# Fitting a minibinder to the loops and helices of a DinB-like protein

How do you grip a surface that mixes greasy side chains, exposed backbone and charge? That is the problem posed by this site on a DinB-like domain-containing protein from Bacillaceae. Its loops present isoleucines, prolines and aromatic rings alongside polar peptide groups, while nearby helices add methionines, histidines and acids.

The target sequence: MNRTDRLLAILIELQRNQVVTAHMLAEKFETLVLYYINELNKYSLEQLRRKPSEEEWSLGQMYYHLLTASNMQLHAIEQCATGSAIISGKKTEMGEDVYKMGAFPPIQIKIPNRPGYTPENPTNKENLKQGLLQLIDKMKKNQLKLSSIPSHHTVAHPGLGHLCATEWFQLVYMHFAHHLHQKERLEKTLITDSNC

The starting minibinder, 67 residues long: MGISLEEAMKRDLDAMTEEELAEHGRELIKYLKDEGNPLLKYVEKAFKESLESYKIMYIGAVELFYQ

Here is the predicted structure of the unmutated complex.
Amino acid sequence: MNRTDRLLAILIELQRNQVVTAHMLAEKFETLVLYYINELNKYSLEQLRRKPSEEEWSLGQMYYHLLTASNMQLHAIEQCATGSAIISGKKTEMGEDVYKMGAFPPIQIKIPNRPGYTPENPTNKENLKQGLLQLIDKMKKNQLKLSSIPSHHTVAHPGLGHLCATEWFQLVYMHFAHHLHQKERLEKTLITDSNC
Amino acid sequence: MGISLEEAMKRDLDAMTEEELAEHGRELIKYLKDEGNPLLKYVEKAFKESLESYKIMYIGAVELFYQ
Repeated sequence: MNRTDRLLAILIELQRNQVVTAHMLAEKFETLVLYYINELNKYSLEQLRRKPSEEEWSLGQMYYHLLTASNMQLHAIEQCATGSAIISGKKTEMGEDVYKMGAFPPIQIKIPNRPGYTPENPTNKENLKQGLLQLIDKMKKNQLKLSSIPSHHTVAHPGLGHLCATEWFQLVYMHFAHHLHQKERLEKTLITDSNC
Repeated sequence: MGISLEEAMKRDLDAMTEEELAEHGRELIKYLKDEGNPLLKYVEKAFKESLESYKIMYIGAVELFYQ
């Protein structure tokens, strides 16, 4: 069983026979992000920056994307707590399906080759690591606030529609979990290219 | 420039004419259909409703699922 399969088994076991709570989700998220952090120690900066093709991100770009997306998603939680939230907004059909399953479908899309469409390829592993550690702390703080935010307060996500604070919080986790397959794929390209 | 992926896509899509955006949607639908991609049903539904709905769905889908 590879590392990705072992991690997924651990995350499933953490939830086994229990109703999902914000606390359980925060614990699963911390486990998942600590895995991402520990994995950074395995890559040289050159490996982290290596793009397999013009159509794919490097591992570093994947990490930066996850950090950037997560900070935007956490900002949406803050917006749910303010007077700018949309009352009783609706999810799209895709949003309903994703949250019914509690996971993204195994979808991959390739972006046209345009410079503005790719995340910055990082030049510093420590910045990624510190960003991820800060994200764990932010998620713990947000978890404590979720019960005080009315579930009718929603903020729009372009593809999923209007989400409440708990759904935005869950989105951060689901997005990290979704990219585990990409991470595994990118790691395999490093193994086939290097025996150094 | 350090603009987000969502901002970059919105800029490009907003610069398209209605005919250009419609062609963009038809090309994506063909690609998804040929690939057997489960995103197809959501994109087709948005495209059928309006070009604006399509544009929003495309931005969200790429932000969520690009690899």

Every structure and binding effect here is a computational prediction, with no experimental measurement behind it.

In the starting model, binder L64 and F65, on helix 4, settle against target F104 and its neighbors. On helix 3, binder K41 and K45 pair with target D97 and E93, and helix 1 rests on target Y117. Each candidate in this ranked series is built from the current lead and compared with it, beginning with the starting design.

## Helices 3 and 4: the hydrophobic patch and its acidic edge

The candidate bearing E35→L and M57→F is predicted to engage the target about as tightly as the current lead does. Binder E35 only grazes target Q108, and leucine finds no lasting partner. F57 keeps methionine's contact with target M94 and adds G159, but binder I59 slips off target P158. The gain and loss may cancel, and neither mutation is kept.

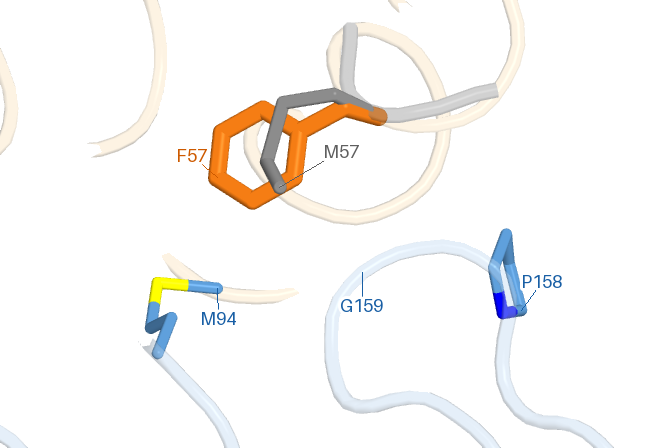
M57→F beside target M94, P158 and G159, with the old side chain in gray, the new one in orange and target residues in blue. The close-ups each come from a single predicted structure, whose polar contacts are dashed; the text follows the consensus of the predictions, so the two can differ.

K41→G with F65→Y is expected to weaken binding. Glycine gives up the salt bridge to target D97, and binder Y42 stops packing there too. Tyrosine preserves the backbone hydrogen bond to target I109 but trades F104 and H178 for I107. The lost charge or a hydroxyl in greasy surroundings could be responsible, and the current lead stands.

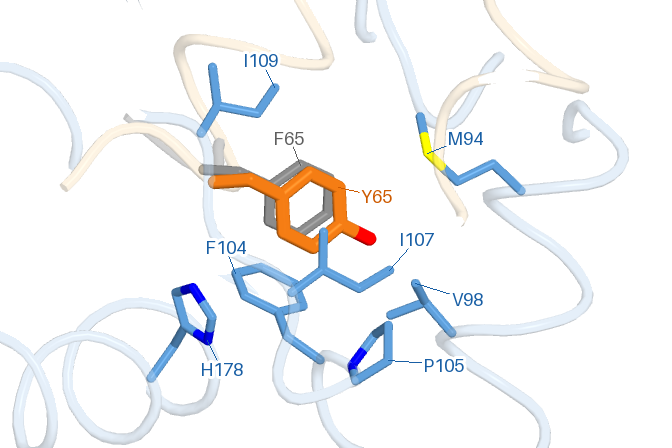
F65→Y among target M94, F104, P105, I107, I109 and H178.

For predicted binding, F65→L on its own is harmful. Leucine still reaches target F104 and I109, but loses M94, P105, H178 and the backbone hydrogen bond to I109. The broad phenyl ring seems to span this patch in a way a smaller, branched side chain cannot, so F65 stays.

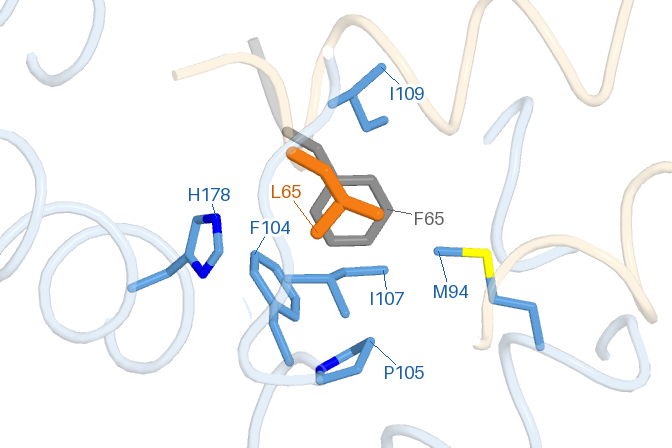
F65→L among target M94, F104, P105, I109 and H178.

With K41→S and I59→T, computed affinity declines from that of the current lead. Serine drops the salt bridge to target D97, threonine drops the packing against target P158, and neither finds a steady replacement. Either loss could matter, and the pair is set aside.

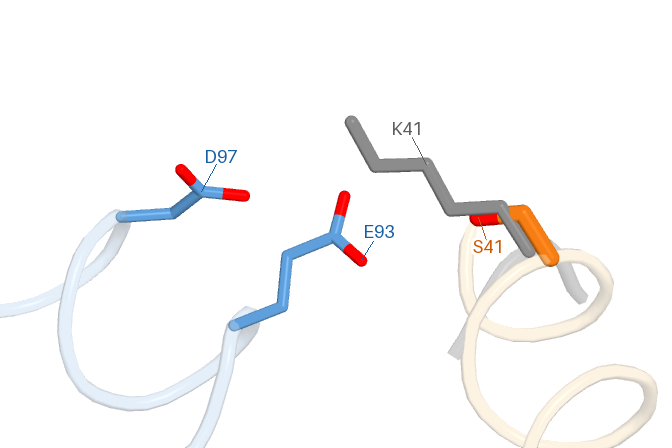
K41→S near target E93 and D97.

The candidate carrying M9→A and L39→M is modelled to hold the target more tightly than the current lead. A9 touches target P115, where methionine had no stable contact. M39 retains leucine's contacts with target I107 and I109 and extends to M94, plausibly because it is longer and more flexible. Neither mutation can take sole credit, and both enter the new lead.

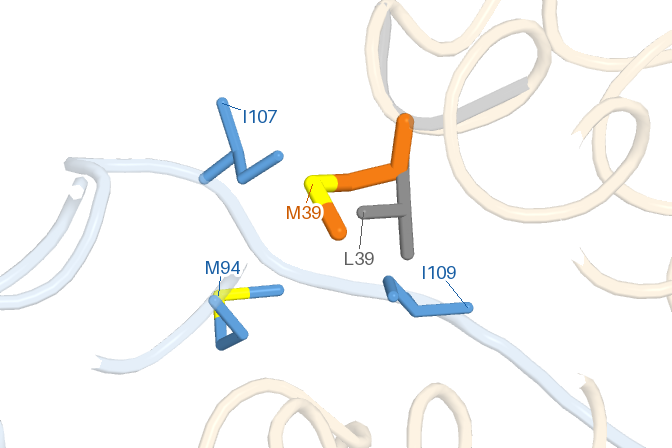
L39→M with target M94, I107 and I109, the old binder superimposed on the new pose.

## Along the target loop from Q108 to R114

L32→Y with K45→N is expected to weaken binding greatly. Binder L32 packs against target I109, whereas tyrosine instead hydrogen-bonds to the backbone of target K110. N45 reduces the salt bridge with target E93 to a hydrogen bond. These new bonds appear not to repay the lost packing and charge pairing, and the candidate is dropped.

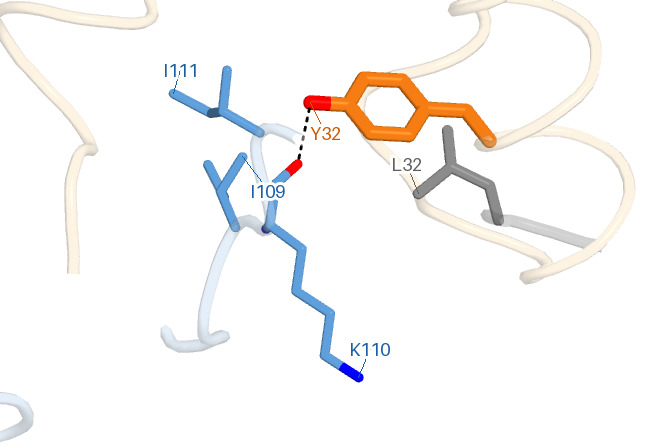
L32→Y beside target I109, K110 and I111.

The combination of K48→D and Y66→A is harmful to modelled binding. Binder position 48 has no steady target contact in either form. Y66 lies against target K110 and R185 and makes backbone hydrogen bonds to I109 and R114, while alanine touches target W57 and I111 instead. That rearrangement may be costly, but so may aspartate, a poor helix former. Neither is retained.

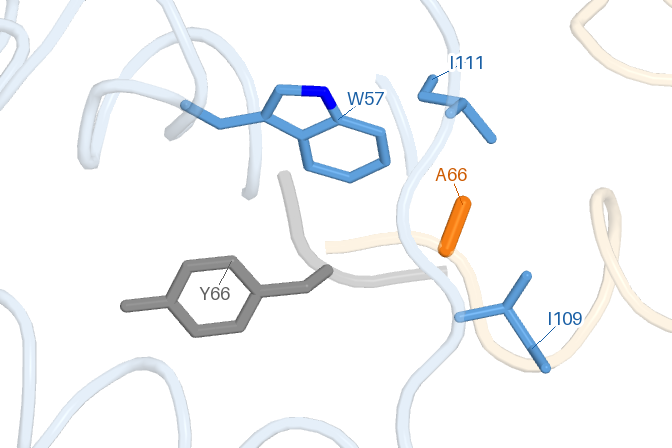
Y66→A with target W57, I109 and I111, the old binder overlaid on the new pose.

With N37→L alone, predicted affinity falls far below that of the current lead. The asparagine, in a binder loop, hydrogen-bonds to the backbone of target Q108. Leucine is similar in size and still touches Q108, but its side chain cannot make that bond. Binder P38 and M39 also lose their grip on target I107, and M39 on I109, suggesting that N37 positions the whole segment. It stays.

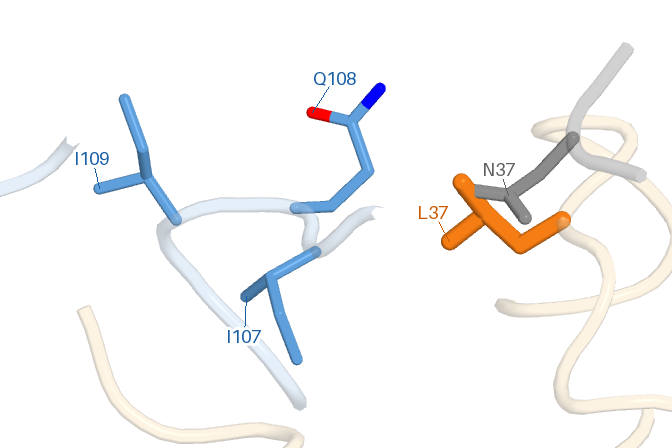
N37→L against target I107, Q108 and I109.

The binder bearing E35→K and Y66→I is predicted to engage the target much less tightly. E35 brushes target Q108 and K110, while lysine holds on to nothing. Isoleucine exchanges tyrosine's packing and backbone hydrogen bonds for contact with target W57. Binder N37 also loses its bond to target Q108, which may contribute to the large decline. The current lead is unchanged.

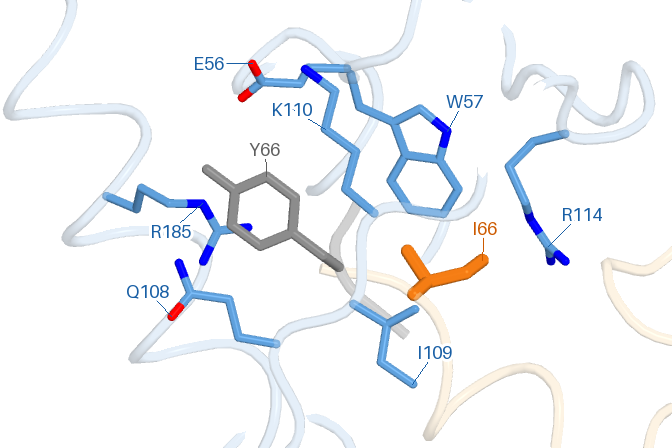
Y66→I with target W57, I109, K110, R114 and R185.

## Around target P158 and Y117

L28→F together with I56→S is expected to improve binding. On helix 2, L28 hardly reaches target I109, but the larger phenylalanine packs against it. On helix 4, I56 rests on target T92, whereas serine contacts target P158 and hydrogen-bonds to its backbone. A better fit at either position could explain the gain, and this candidate becomes the current lead.

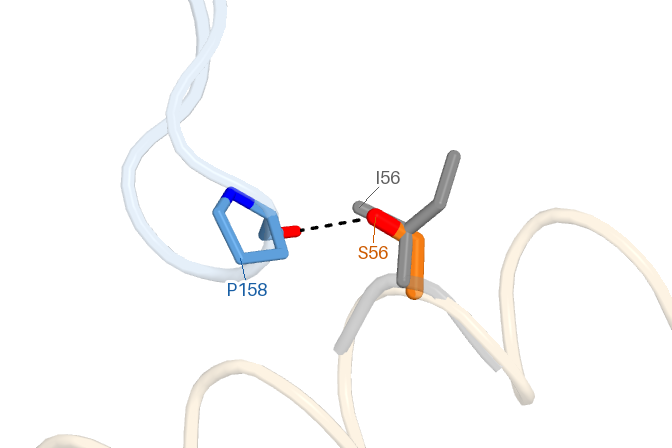
I56→S beside target P158, with the old binder placed on the new pose.

For computed binding, D12→W with E63→L is detrimental. Binder D12 forms a salt bridge with target R114 and a hydrogen bond with Y117, and binder E63 hydrogen-bonds to target Q73 and H157. The replacements offer only packing: tryptophan against target N113, R114 and P115, leucine against P158. Nonpolar bulk seems a poor substitute for these polar pairings, and both acids stay.

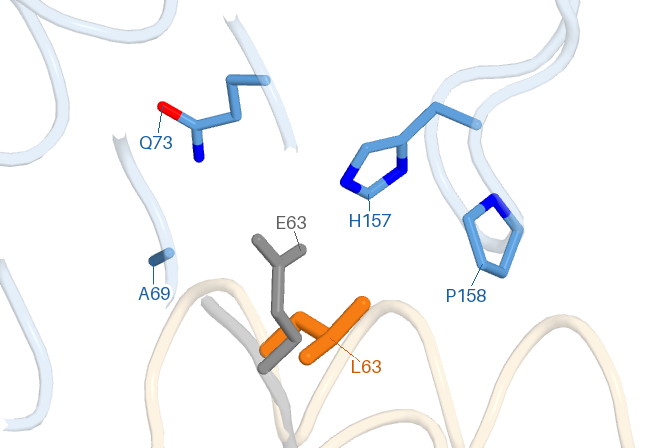
E63→L among target A69, Q73, H157 and P158.

N37→M and S56→N bring a decline in predicted affinity. Methionine touches target I109 but forfeits the bond to the Q108 backbone, echoing leucine at this position. N56 remains against target P158 without serine's hydrogen bond. The earlier single mutation makes position 37 the likelier cause, though this pair cannot settle it. Neither goes forward.

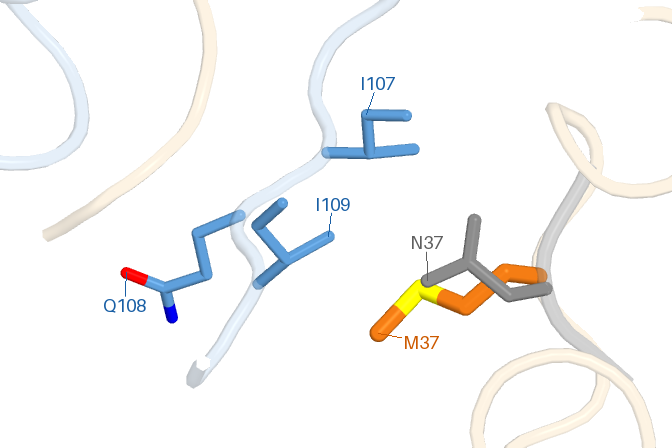
N37→M beside target I107, Q108 and I109.

The candidate with S56→A and Y66→G is modelled to bind about as tightly as the current lead, which it does not replace. Alanine keeps the packing against target P158 without the hydrogen bond. Y66 now sits against target W57, I111 and Y117, and glycine leaves only glancing contacts. The contacts do not explain this tolerance, but it cautions against blaming earlier declines simply on the missing tyrosine ring.

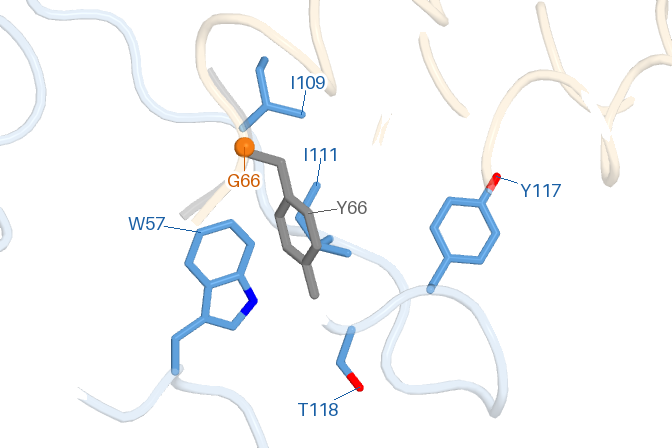
Y66→G with target W57, I109, I111 and Y117.

## Helix 1 and the flanks of the interface

L5→F with P38→Y is expected to weaken binding. Binder L5 nestles among target W57, H65 and P119, while phenylalanine lies against Y117 instead. Y38 keeps proline's contact with target I107 and adds P105. Binder G2, E6 and D12 all lose contacts, hinting that the larger ring at position 5 displaces helix 1, although losing the loop proline may also matter. Both mutations are discarded.

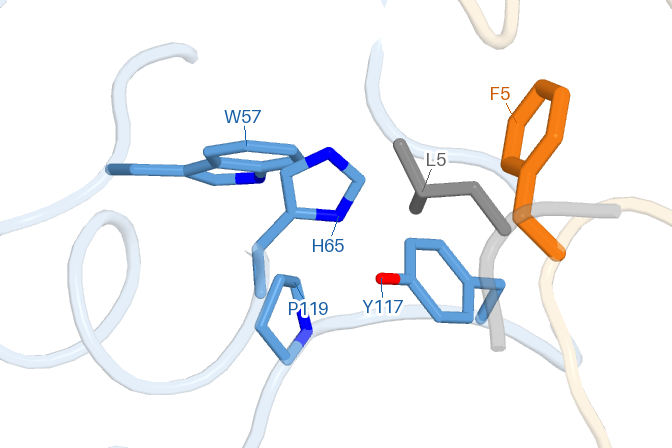
L5→F among target W57, H65, Y117 and P119.

L32→P paired with Y58→R is very harmful to predicted binding. In the current lead, L32 has no steady target contact, while Y58 packs against and hydrogen-bonds to target Y117. The candidate cannot be placed reliably on the target, so its contacts are unknown. Proline may break helix 2, or arginine may fail to replace the aromatic contact. Neither is kept.

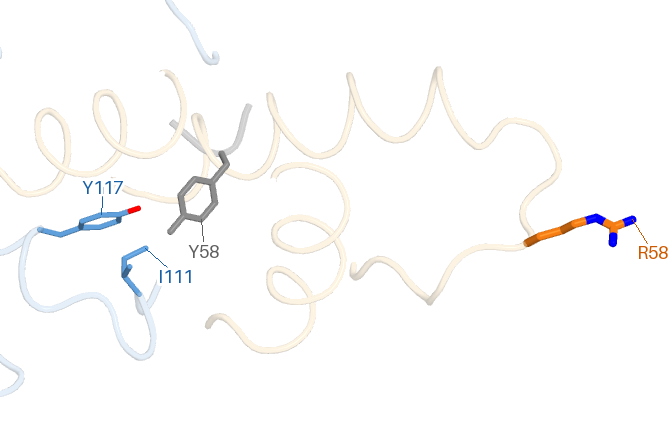
Y58→R near target I111 and Y117, with the variant superimposed on the earlier design's pose.

With K41→Y and A61→K, computed affinity drops far below that of the current lead. Again, no trustworthy bound arrangement emerges. Tyrosine lacks the charge for K41's salt bridge to target D97, and lysine puts a long, charged chain where alanine just skims hydrophobic target I109. Either could be disruptive, and the current lead holds.

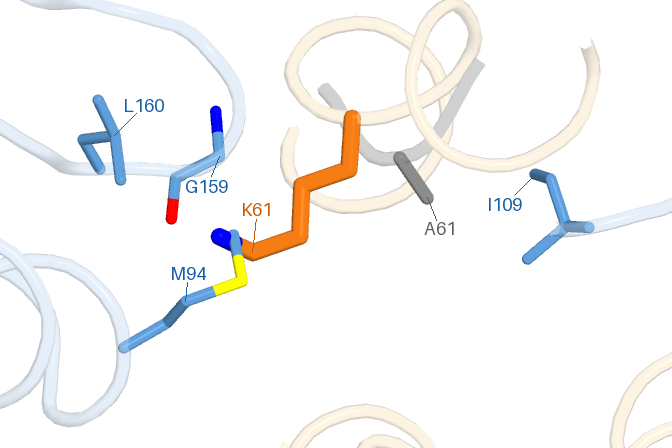
A61→K near target M94, I109, G159 and L160, with the variant overlaid on the earlier design's pose.

The binder bearing E6→R is predicted to engage the target more tightly than the current lead does. Both side chains pack against target M72 and P158, so direct contacts do not explain the gain. The benefit may be indirect: binder Y31 gains contact with target P112, the backbone of binder E63 bonds to target H175, and binder Y66 bonds to the backbone of target Y117. R6 is carried forward.

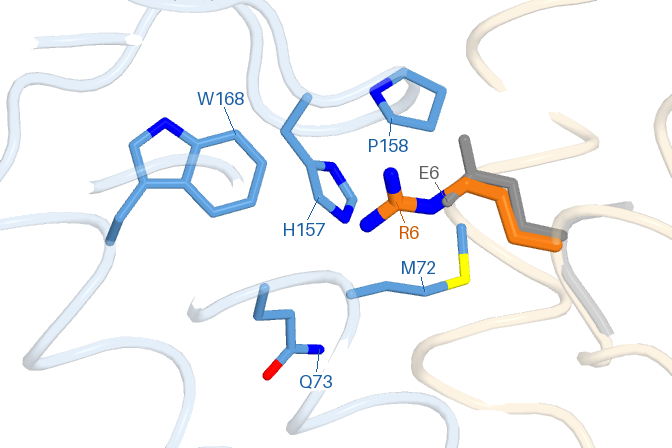
E6→R among target M72, Q73, H157, P158 and W168.

## The whole interface

The best design overall combines E6→R, M9→A, L28→F, L39→M and I56→S. Its predicted binding is far better than that of the start, and its interface is modelled with confidence.

Its sequence: MGISLREAAKRDLDAMTEEELAEHGREFIKYLKDEGNPMLKYVEKAFKESLESYKSMYIGAVELFYQ

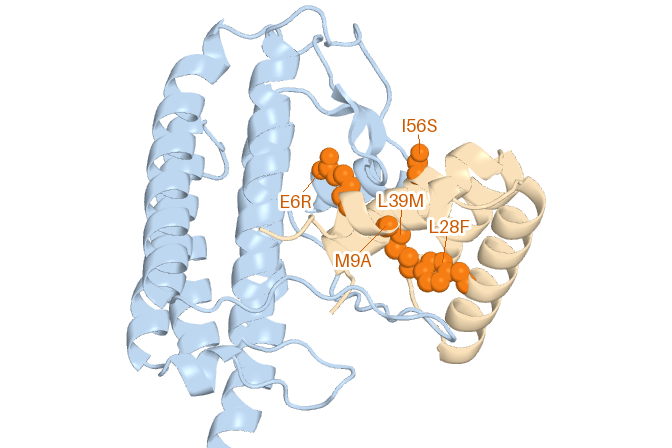
The final complex, with the target in pale blue, the binder in pale orange and side chains that differ from the start as orange spheres.

The predictions favor a binder that meets the target loop with both shape and hydrogen bonding. The clearest evidence comes from single mutations: phenylalanine at binder position 65 to span the patch around target F104 and I109, asparagine at 37 to hold the target Q108 backbone, and arginine over glutamate at 6.

Paired mutations give less certain support to hydrophobic reach at binder positions 28 and 39, small residues at 9 and 56, leucine at 5 and tyrosine at 58. They also favor keeping binder K41 and K45 opposite the target's acids, and the polar contacts of binder D12 and E63. Designs fare better in these models when they avoid trading such pairings for nonpolar bulk, putting proline inside helix 2, or pushing a long, charged side chain toward the hydrophobic patch.